Exploring a 66-residue minibinder for a GIY-YIG domain

The target is a GIY-YIG domain-containing protein from Hyphomicrobiales, and the sequence used here may be only one domain of it: MSNLPFRPYTSVSPPTILWHGQSGVRYPFELWPIGTVFRDHPGVYIFCKPAANGNWDAVYIGETKSFQSRLTDGLAQHHQWVSIVHCGASHLCVMHVPGGLTLRERIETDLRRHIKTPCNLQ
The binder is a minibinder of 66 residues, and it starts as: QNSKYEVYAVDAEDGSTIQLAPKMKLAIFTDAKGKSSIYDLETKKAVEKFKKYIEKNYPDYEKIIN

Every structure and every outcome below is computed, not measured, so an experiment could disagree with any of it.

What happens if two greasy binder side chains are swapped for close relatives, M24L in a loop and I38V on strand 4? Predicted binding is stronger, and the double mutant becomes the incumbent. Met24 rests against the target's Ser23, Arg106 and Asp110; Leu24 instead has a hydrogen bond from its backbone to Arg106. Val38 keeps Ile38's contact with the target's Met95. Both sites stay hydrophobic, which probably suits them, but the pair is tested together and neither replacement can claim the gain.

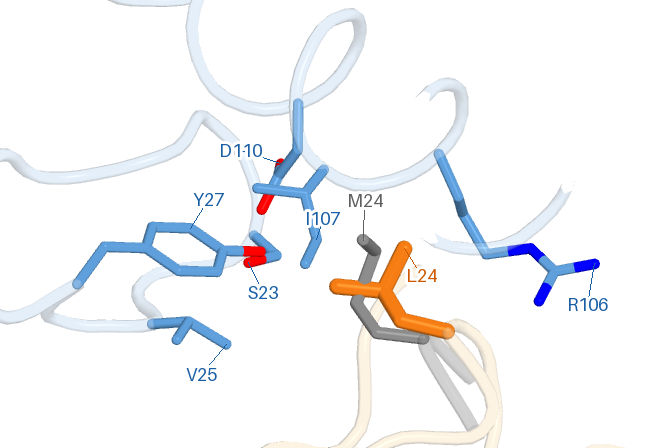
Close-up of M24L, with the old side chain in gray, the new one in orange and the target's Ser23, Val25, Tyr27, Arg106, Ile107 and Asp110 in blue. Throughout, dashed lines are the polar contacts of just the one model drawn; only those that persist from model to model count as bonds in the text.

Can an aromatic ring replace a positive charge at K25Y, on strand 3, while E62K reverses a charge on strand 5? Together they are predicted to destabilize the complex severely, and the incumbent stays. Lys25 sits close to the target's Arg106, a like charge, so removing it looks reasonable on paper. Glu62 has no lasting contact with the target. The mutant's placement is too uncertain to read, so its contacts can't say which replacement does the damage.

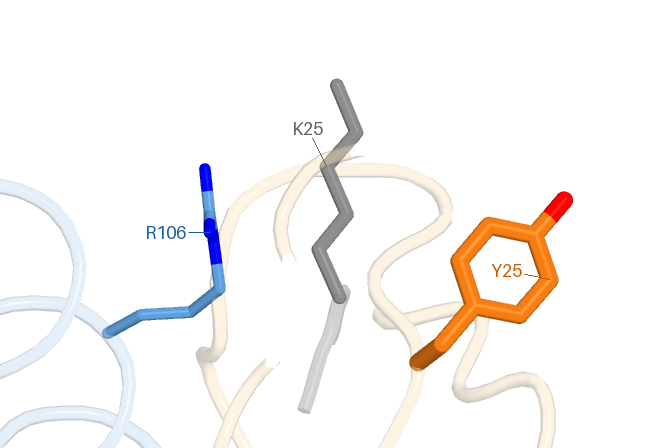
Close-up of K25Y, with the mutant laid onto the earlier design's pose, beside the target's Arg106.

What do three changes on neighboring strands do: A9N on strand 1, Q19I on strand 2 and L26M on strand 3? Predicted affinity rises, and all three are carried forward. Gln19 gives up a side-chain hydrogen bond to the backbone of the target's Arg26, and Ile19 lies against Val25 instead. Met26 keeps Leu26's contacts with Leu103 and Ile107 and adds Val25 and Tyr27. Asn9, like Ala9, only grazes Arg26. Elsewhere, the binder's unchanged Asn66 now hydrogen-bonds through its side chain to the backbone of Ser23, while Glu42 loses its salt bridge with Arg106. The added hydrophobic contact may explain the gain, though the three replacements aren't separated.

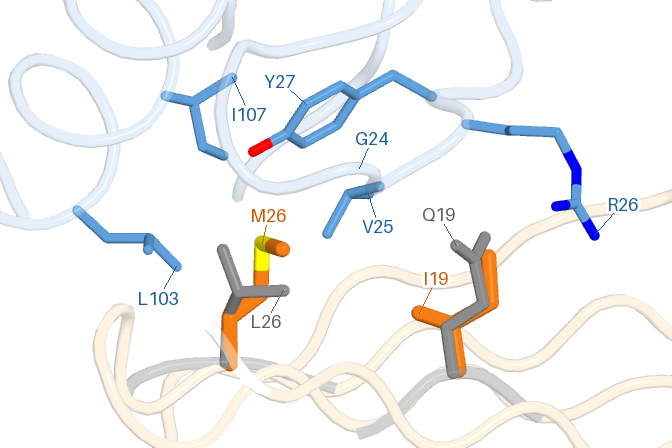
Close-up of L26M and Q19I, with the target's Gly24, Val25, Arg26, Tyr27, Leu103 and Ile107.

Does position 19 work as well with its original polar residue, in a mutant that combines I19Q with K25Y and T30V? No: predicted binding is far weaker, and the incumbent holds. Gln19 recovers its hydrogen bond to the backbone of the target's Arg26 but leaves Val25. Tyr25 lies on Arg106, Val30 brushes Pro28, and Glu42 regains its salt bridge with Arg106. Asn66, however, loses its hold on Ser23. New polar contacts evidently don't make up for what goes missing, but three changes at once leave the cause open.

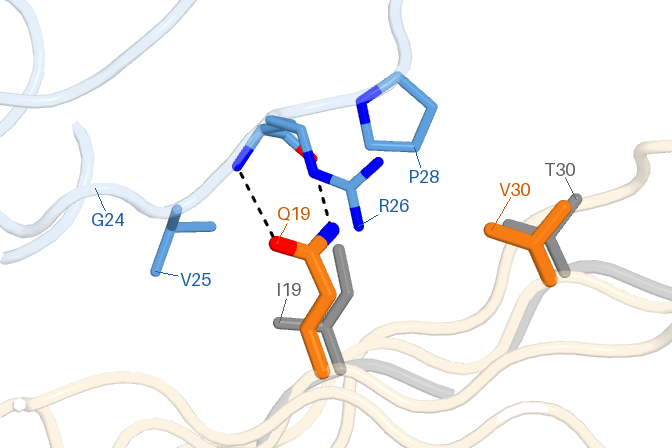
Close-up of I19Q and T30V, with the target's Gly24, Val25, Arg26 and Pro28.

What if Ile19 stays and only K25Y and T30V are made? The pair is predicted to be harmless, leaving affinity about where it was, so the incumbent is kept. Tyr25 again lies on the target's Arg106 and Val30 rests on Pro28, while Asn66 keeps its place at Ser23. This mutant differs from the previous one only at position 19, so I19Q accounts for that large loss, at least alongside these two replacements. Since Val25 is hydrophobic, an oily partner there probably matters more than Gln19's hydrogen bond.

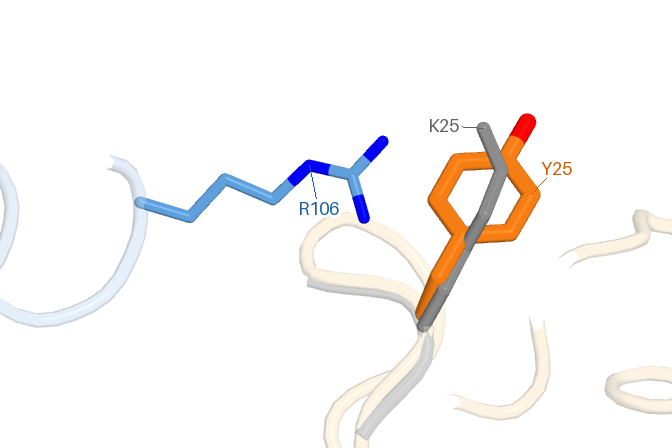
Close-up of K25Y, with the target's Arg106.

Can Met26 go back to leucine, as M26L, while A46I enlarges a residue on the helix? The combination is predicted to impair binding badly and is dropped. Met26 touches the target's Val25, Tyr27, Leu103 and Ile107; in the mutant the binder adopts a different pose, and Leu26 has no lasting contact at all. Residue 46 doesn't meet the target before or after. Leucine served at position 26 in an earlier incumbent, so the residue alone may not be at fault, and the contacts don't show what shifts the pose.

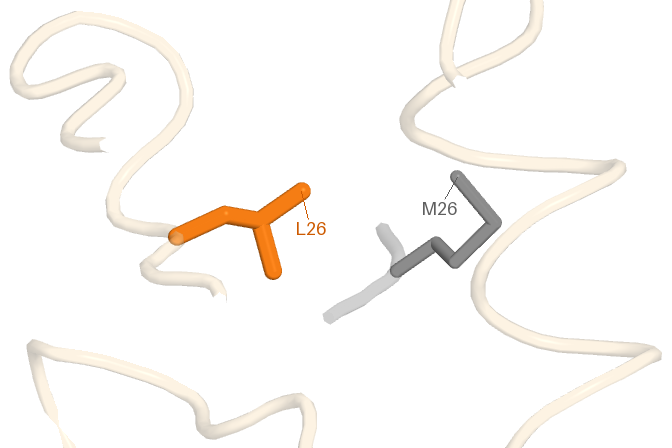
Close-up of M26L, with the old binder laid onto the new pose and no target residue close enough to be drawn.

How much change do the edges of the interface accept, with I19W on strand 2, Y39R on strand 4 and N66P on strand 5? Predicted affinity drops steeply, and the incumbent remains. Ile19 covers the target's Val25, Tyr39 lightly meets Leu103, and Asn66 bonds to the backbone of Ser23. Proline has no side-chain amide to replace that last bond, which is one likely cost. No trustworthy placement emerges for the mutant, so the blame can't be divided.

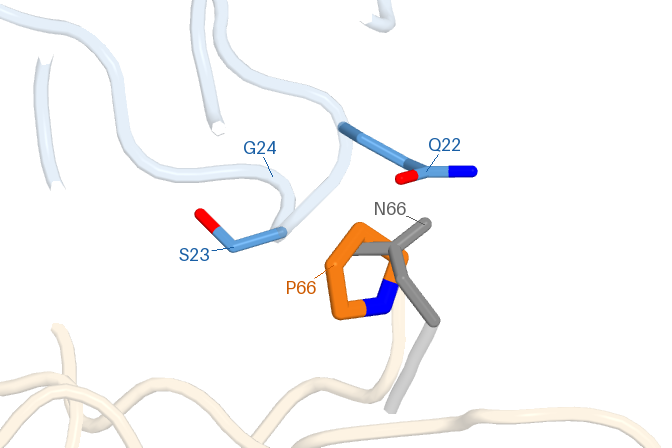
Close-up of N66P, with the mutant laid onto the earlier design's pose, near the target's Gln22, Ser23 and Gly24.

Would a ring do at position 26, in a mutant joining M26F with N9T and K44E? It is predicted to be harmful, though less drastically than several others, and it isn't kept. Phe26 holds all four of Met26's target contacts: Val25, Tyr27, Leu103 and Ile107. Thr9 loses the faint touch on Arg26, and residue 44 never reaches the target. Glu42 regains its salt bridge with Arg106, but Asn66 lets go of Ser23. That lost polar contact may contribute; the contacts at position 26 itself don't explain the drop.

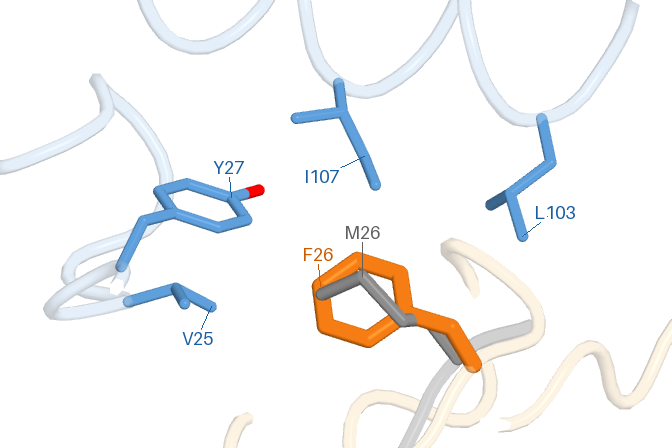
Close-up of M26F, with the target's Val25, Tyr27, Leu103 and Ile107.

And a ring carrying a hydroxyl, M26Y, paired with V7M on strand 1? Predicted binding is much weaker, so the incumbent survives. Met26 lies among largely hydrophobic target residues, and Val7 rests on Val25. Tyrosine brings a polar group to that greasy patch, a plausible penalty. The mutant's pose is unreliable, however, and the larger Met7 could be equally responsible.

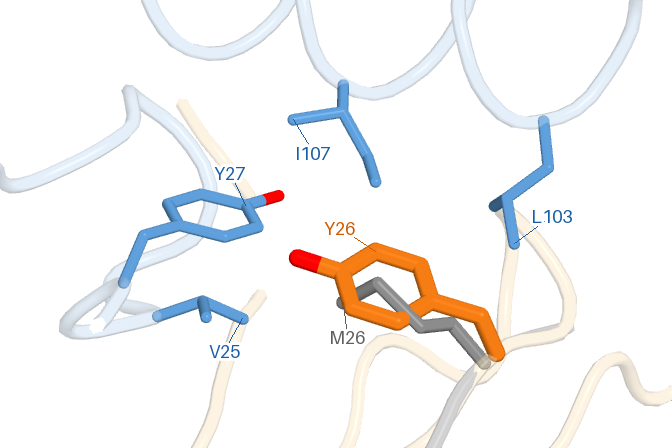
Close-up of M26Y, with the mutant laid onto the earlier design's pose, near the target's Val25, Tyr27, Leu103 and Ile107.

What if two hydrophobic side chains shrink, V7A and I19S, while G34E adds a charge on strand 4? The mutant is predicted to destabilize the complex strongly, and it is set aside. Ala7 still reaches the target's Val25, adds Gly24 and pairs backbone to backbone with Ser23. Ser19 has only a faint touch on Val25 and Arg26, and Glu34 grazes Thr16 as Gly34 does. Asn9 bonds to the backbone of Gly24 and Asp11 forms a salt bridge with Arg26, yet Asn66 loses Ser23. Small, polar Ser19 probably covers Val25 poorly, though it isn't tested alone.

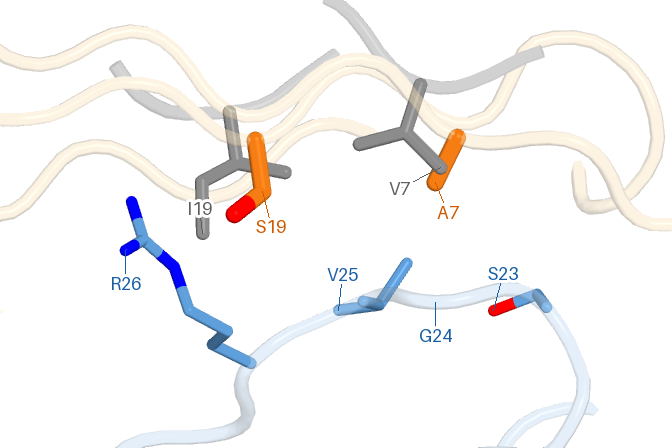
Close-up of V7A and I19S, with the target's Ser23, Gly24, Val25 and Arg26.

Is a shorter polar side chain enough at the binder's last residue, with N66S alongside T30V? Predicted affinity falls heavily, and the incumbent stands. Asn66 bonds to the backbone of the target's Ser23 and lies against it; serine may be too short to do the same. T30V is harmless beside K25Y, which points suspicion at N66S without proving it, as the mutant has no dependable pose.

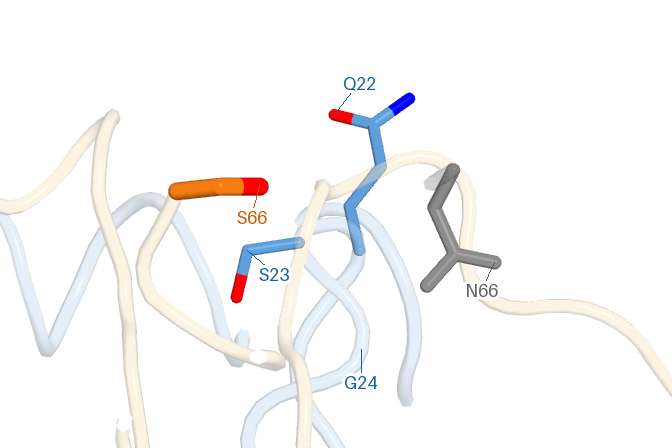
Close-up of N66S, with the mutant laid onto the earlier design's pose, near the target's Gln22, Ser23 and Gly24.

Can lightly used sites be filled out, with A21I on strand 2 and I64W on strand 5? This is predicted to impair binding greatly, and neither is adopted. Ala21 just reaches the target's Val25, and Ile64 just reaches Arg26. Both newcomers are bulkier and may not fit, but without a reliable pose that remains a guess.

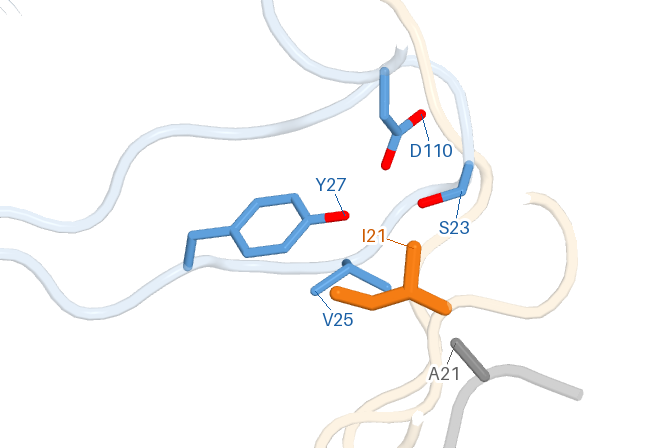
Close-up of A21I, with the mutant laid onto the earlier design's pose, near the target's Ser23, Val25, Tyr27 and Asp110.

Does leucine fare differently there, as A21L, with N9H and T30N? Predicted binding is again far weaker, and the incumbent is unchanged. Ala21 and Asn9 make only slight contact, with the target's Val25 and Arg26 respectively, while Thr30 makes none that lasts. Extra bulk at position 21 is a shared feature of the last two mutants, but the uncertain pose leaves the cause unresolved.

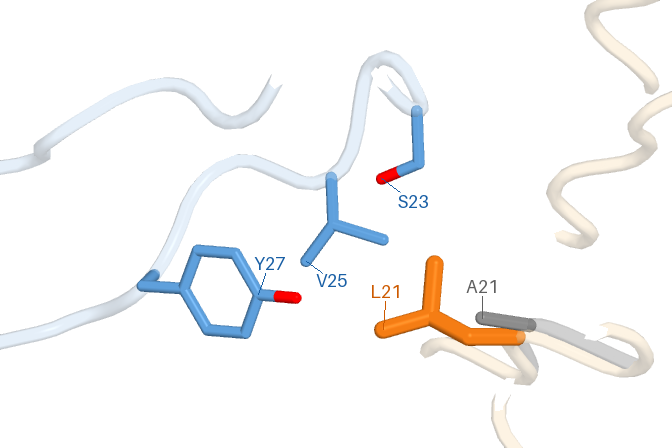
Close-up of A21L, with the mutant laid onto the earlier design's pose, near the target's Ser23, Val25 and Tyr27.

How particular are positions 19 and 24 about hydrophobic shape, given I19L and L24F, with G34D added? The trio is predicted to be very harmful and goes no further. Ile19 sits on the target's Val25, Leu24 bonds to Arg106 through its backbone, and Gly34 grazes Thr16. Phe24's larger ring may crowd its surroundings. The mutant's contacts are too uncertain to settle the matter.

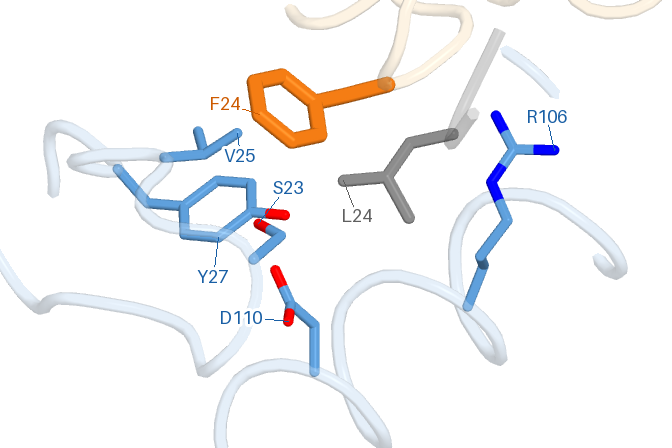
Close-up of L24F, with the target's Ser23, Val25, Tyr27, Arg106 and Asp110.

Does removing one hydroxyl matter, in Y5F on strand 1, when I19M comes with it? The complex is predicted to be much less stable, and the incumbent stays in place. Tyr5 leans on the target's Ser23; Phe5 has no lasting contact. Met19 keeps Val25 and gains Arg26, and Glu42 regains Arg106, but Asn66 also leaves Ser23. The loss of polar character beside Ser23 may hurt, though Met19 can't be cleared.

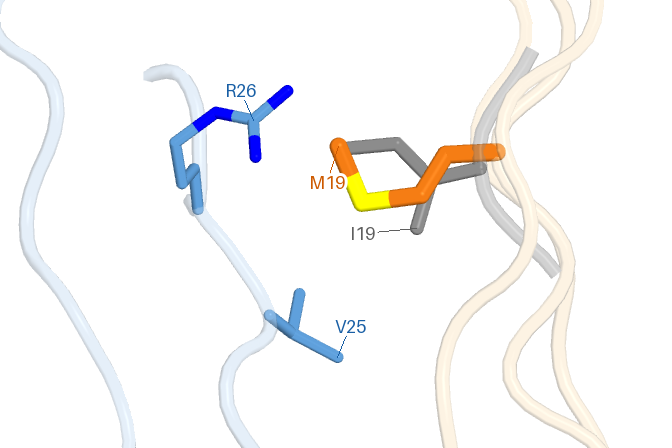
Close-up of I19M, with the target's Val25 and Arg26.

What about Y5L, together with a large aromatic on strand 4, V38Y? Predicted affinity falls by a wide margin, so both are rejected. Tyr5 meets the target's Ser23 and Val38 meets Met95. Tyrosine is far larger than valine and may not be accommodated, but no clear pose supports a firmer reading.

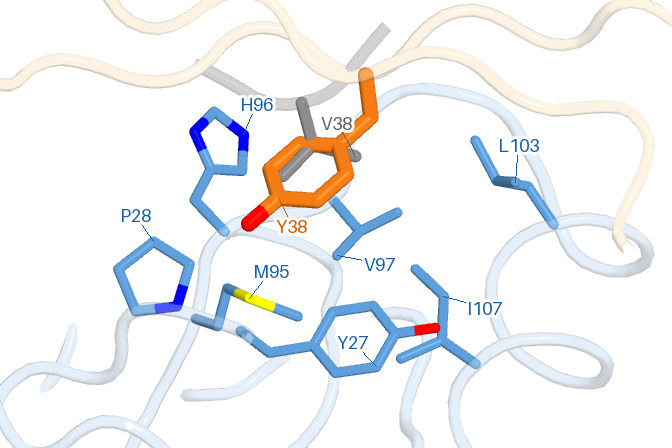
Close-up of V38Y, with the target's Tyr27, Pro28, Met95, His96, Val97, Leu103 and Ile107.

Would a milder enlargement help, with V38L and T30L? The pair is predicted to be strongly harmful, and the incumbent continues. Yet contacts increase: Leu38 touches the target's Val97 as well as Met95, Leu30 reaches Pro28, and Glu42 pairs with Arg106. Asn66, though, loses Ser23. Added hydrophobic contact clearly isn't sufficient here, and the contacts don't fully explain so large a loss.

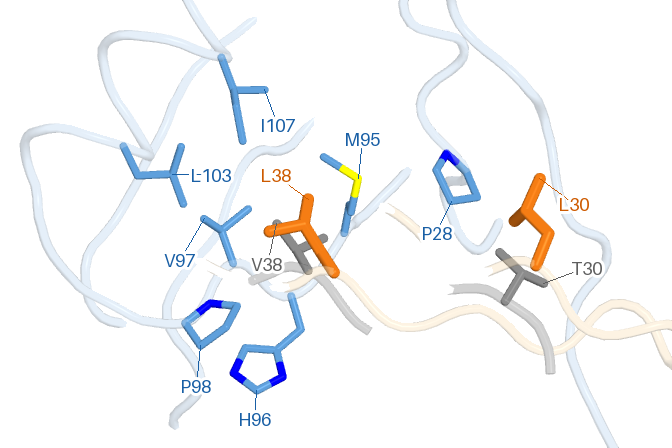
Close-up of V38L and T30L, with the target's Pro28, Met95, His96, Val97, Pro98, Leu103 and Ile107.

Finally, can L24Y, Y39L and I64A be made together? They are predicted to weaken binding severely, and none is retained. Leu24 bonds through its backbone to the target's Arg106, while Tyr39 and Ile64 only skim Leu103 and Arg26. Tyr24 is bulkier and more polar than leucine, a possible problem, but the mutant's pose is too unsure to single it out.

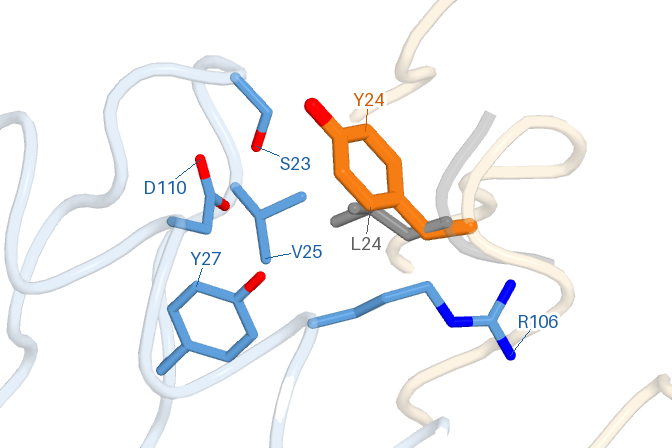
Close-up of L24Y, with the target's Ser23, Val25, Tyr27, Arg106 and Asp110.

The best design is therefore the incumbent from the third mutant, carrying M24L, I38V, A9N, Q19I and L26M, with predicted binding far stronger than the start's: QNSKYEVYNVDAEDGSTIILAPKLKMAIFTDAKGKSSVYDLETKKAVEKFKKYIEKNYPDYEKIIN

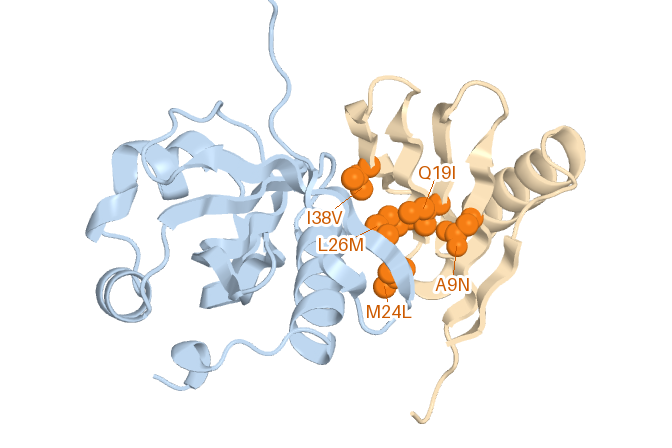
The whole final complex, with the target in pale blue, the binder in pale orange and the side chains that differ from the start as orange spheres.

What does this target want from a binder? The predictions favor a hydrophobic center with well-placed polar contacts around it. Met26 is the hub, reaching Val25, Tyr27, Leu103 and Ile107; the mutants with leucine, phenylalanine or tyrosine there all do worse, though always with other changes. Position 19 wants isoleucine against Val25. Glutamine is the one clearly isolated loss, while serine, tryptophan, leucine and methionine appear only in losing combinations.

Around that center, the predictions favor valine at 7 and 38, leucine at 24 and tyrosine at 5. Asn66 deserves protection: several weakened mutants lose its bond to Ser23, though that is an association, not proof. Ile28 and Ser36, beside Pro28, and Asp40, which pairs with Arg106, are never varied, so keeping them is simply the cautious choice. Position 25 is more forgiving, accepting lysine or tyrosine when Thr30 becomes valine.

The things to avoid, with doubt where changes came together, are polar replacements at 19, bulk at 21, 24 or 38, and trading Asn66 for serine or proline. A new contact is no guarantee of a better design: several mutants gain salt bridges or hydrophobic contacts and are still predicted to bind less well.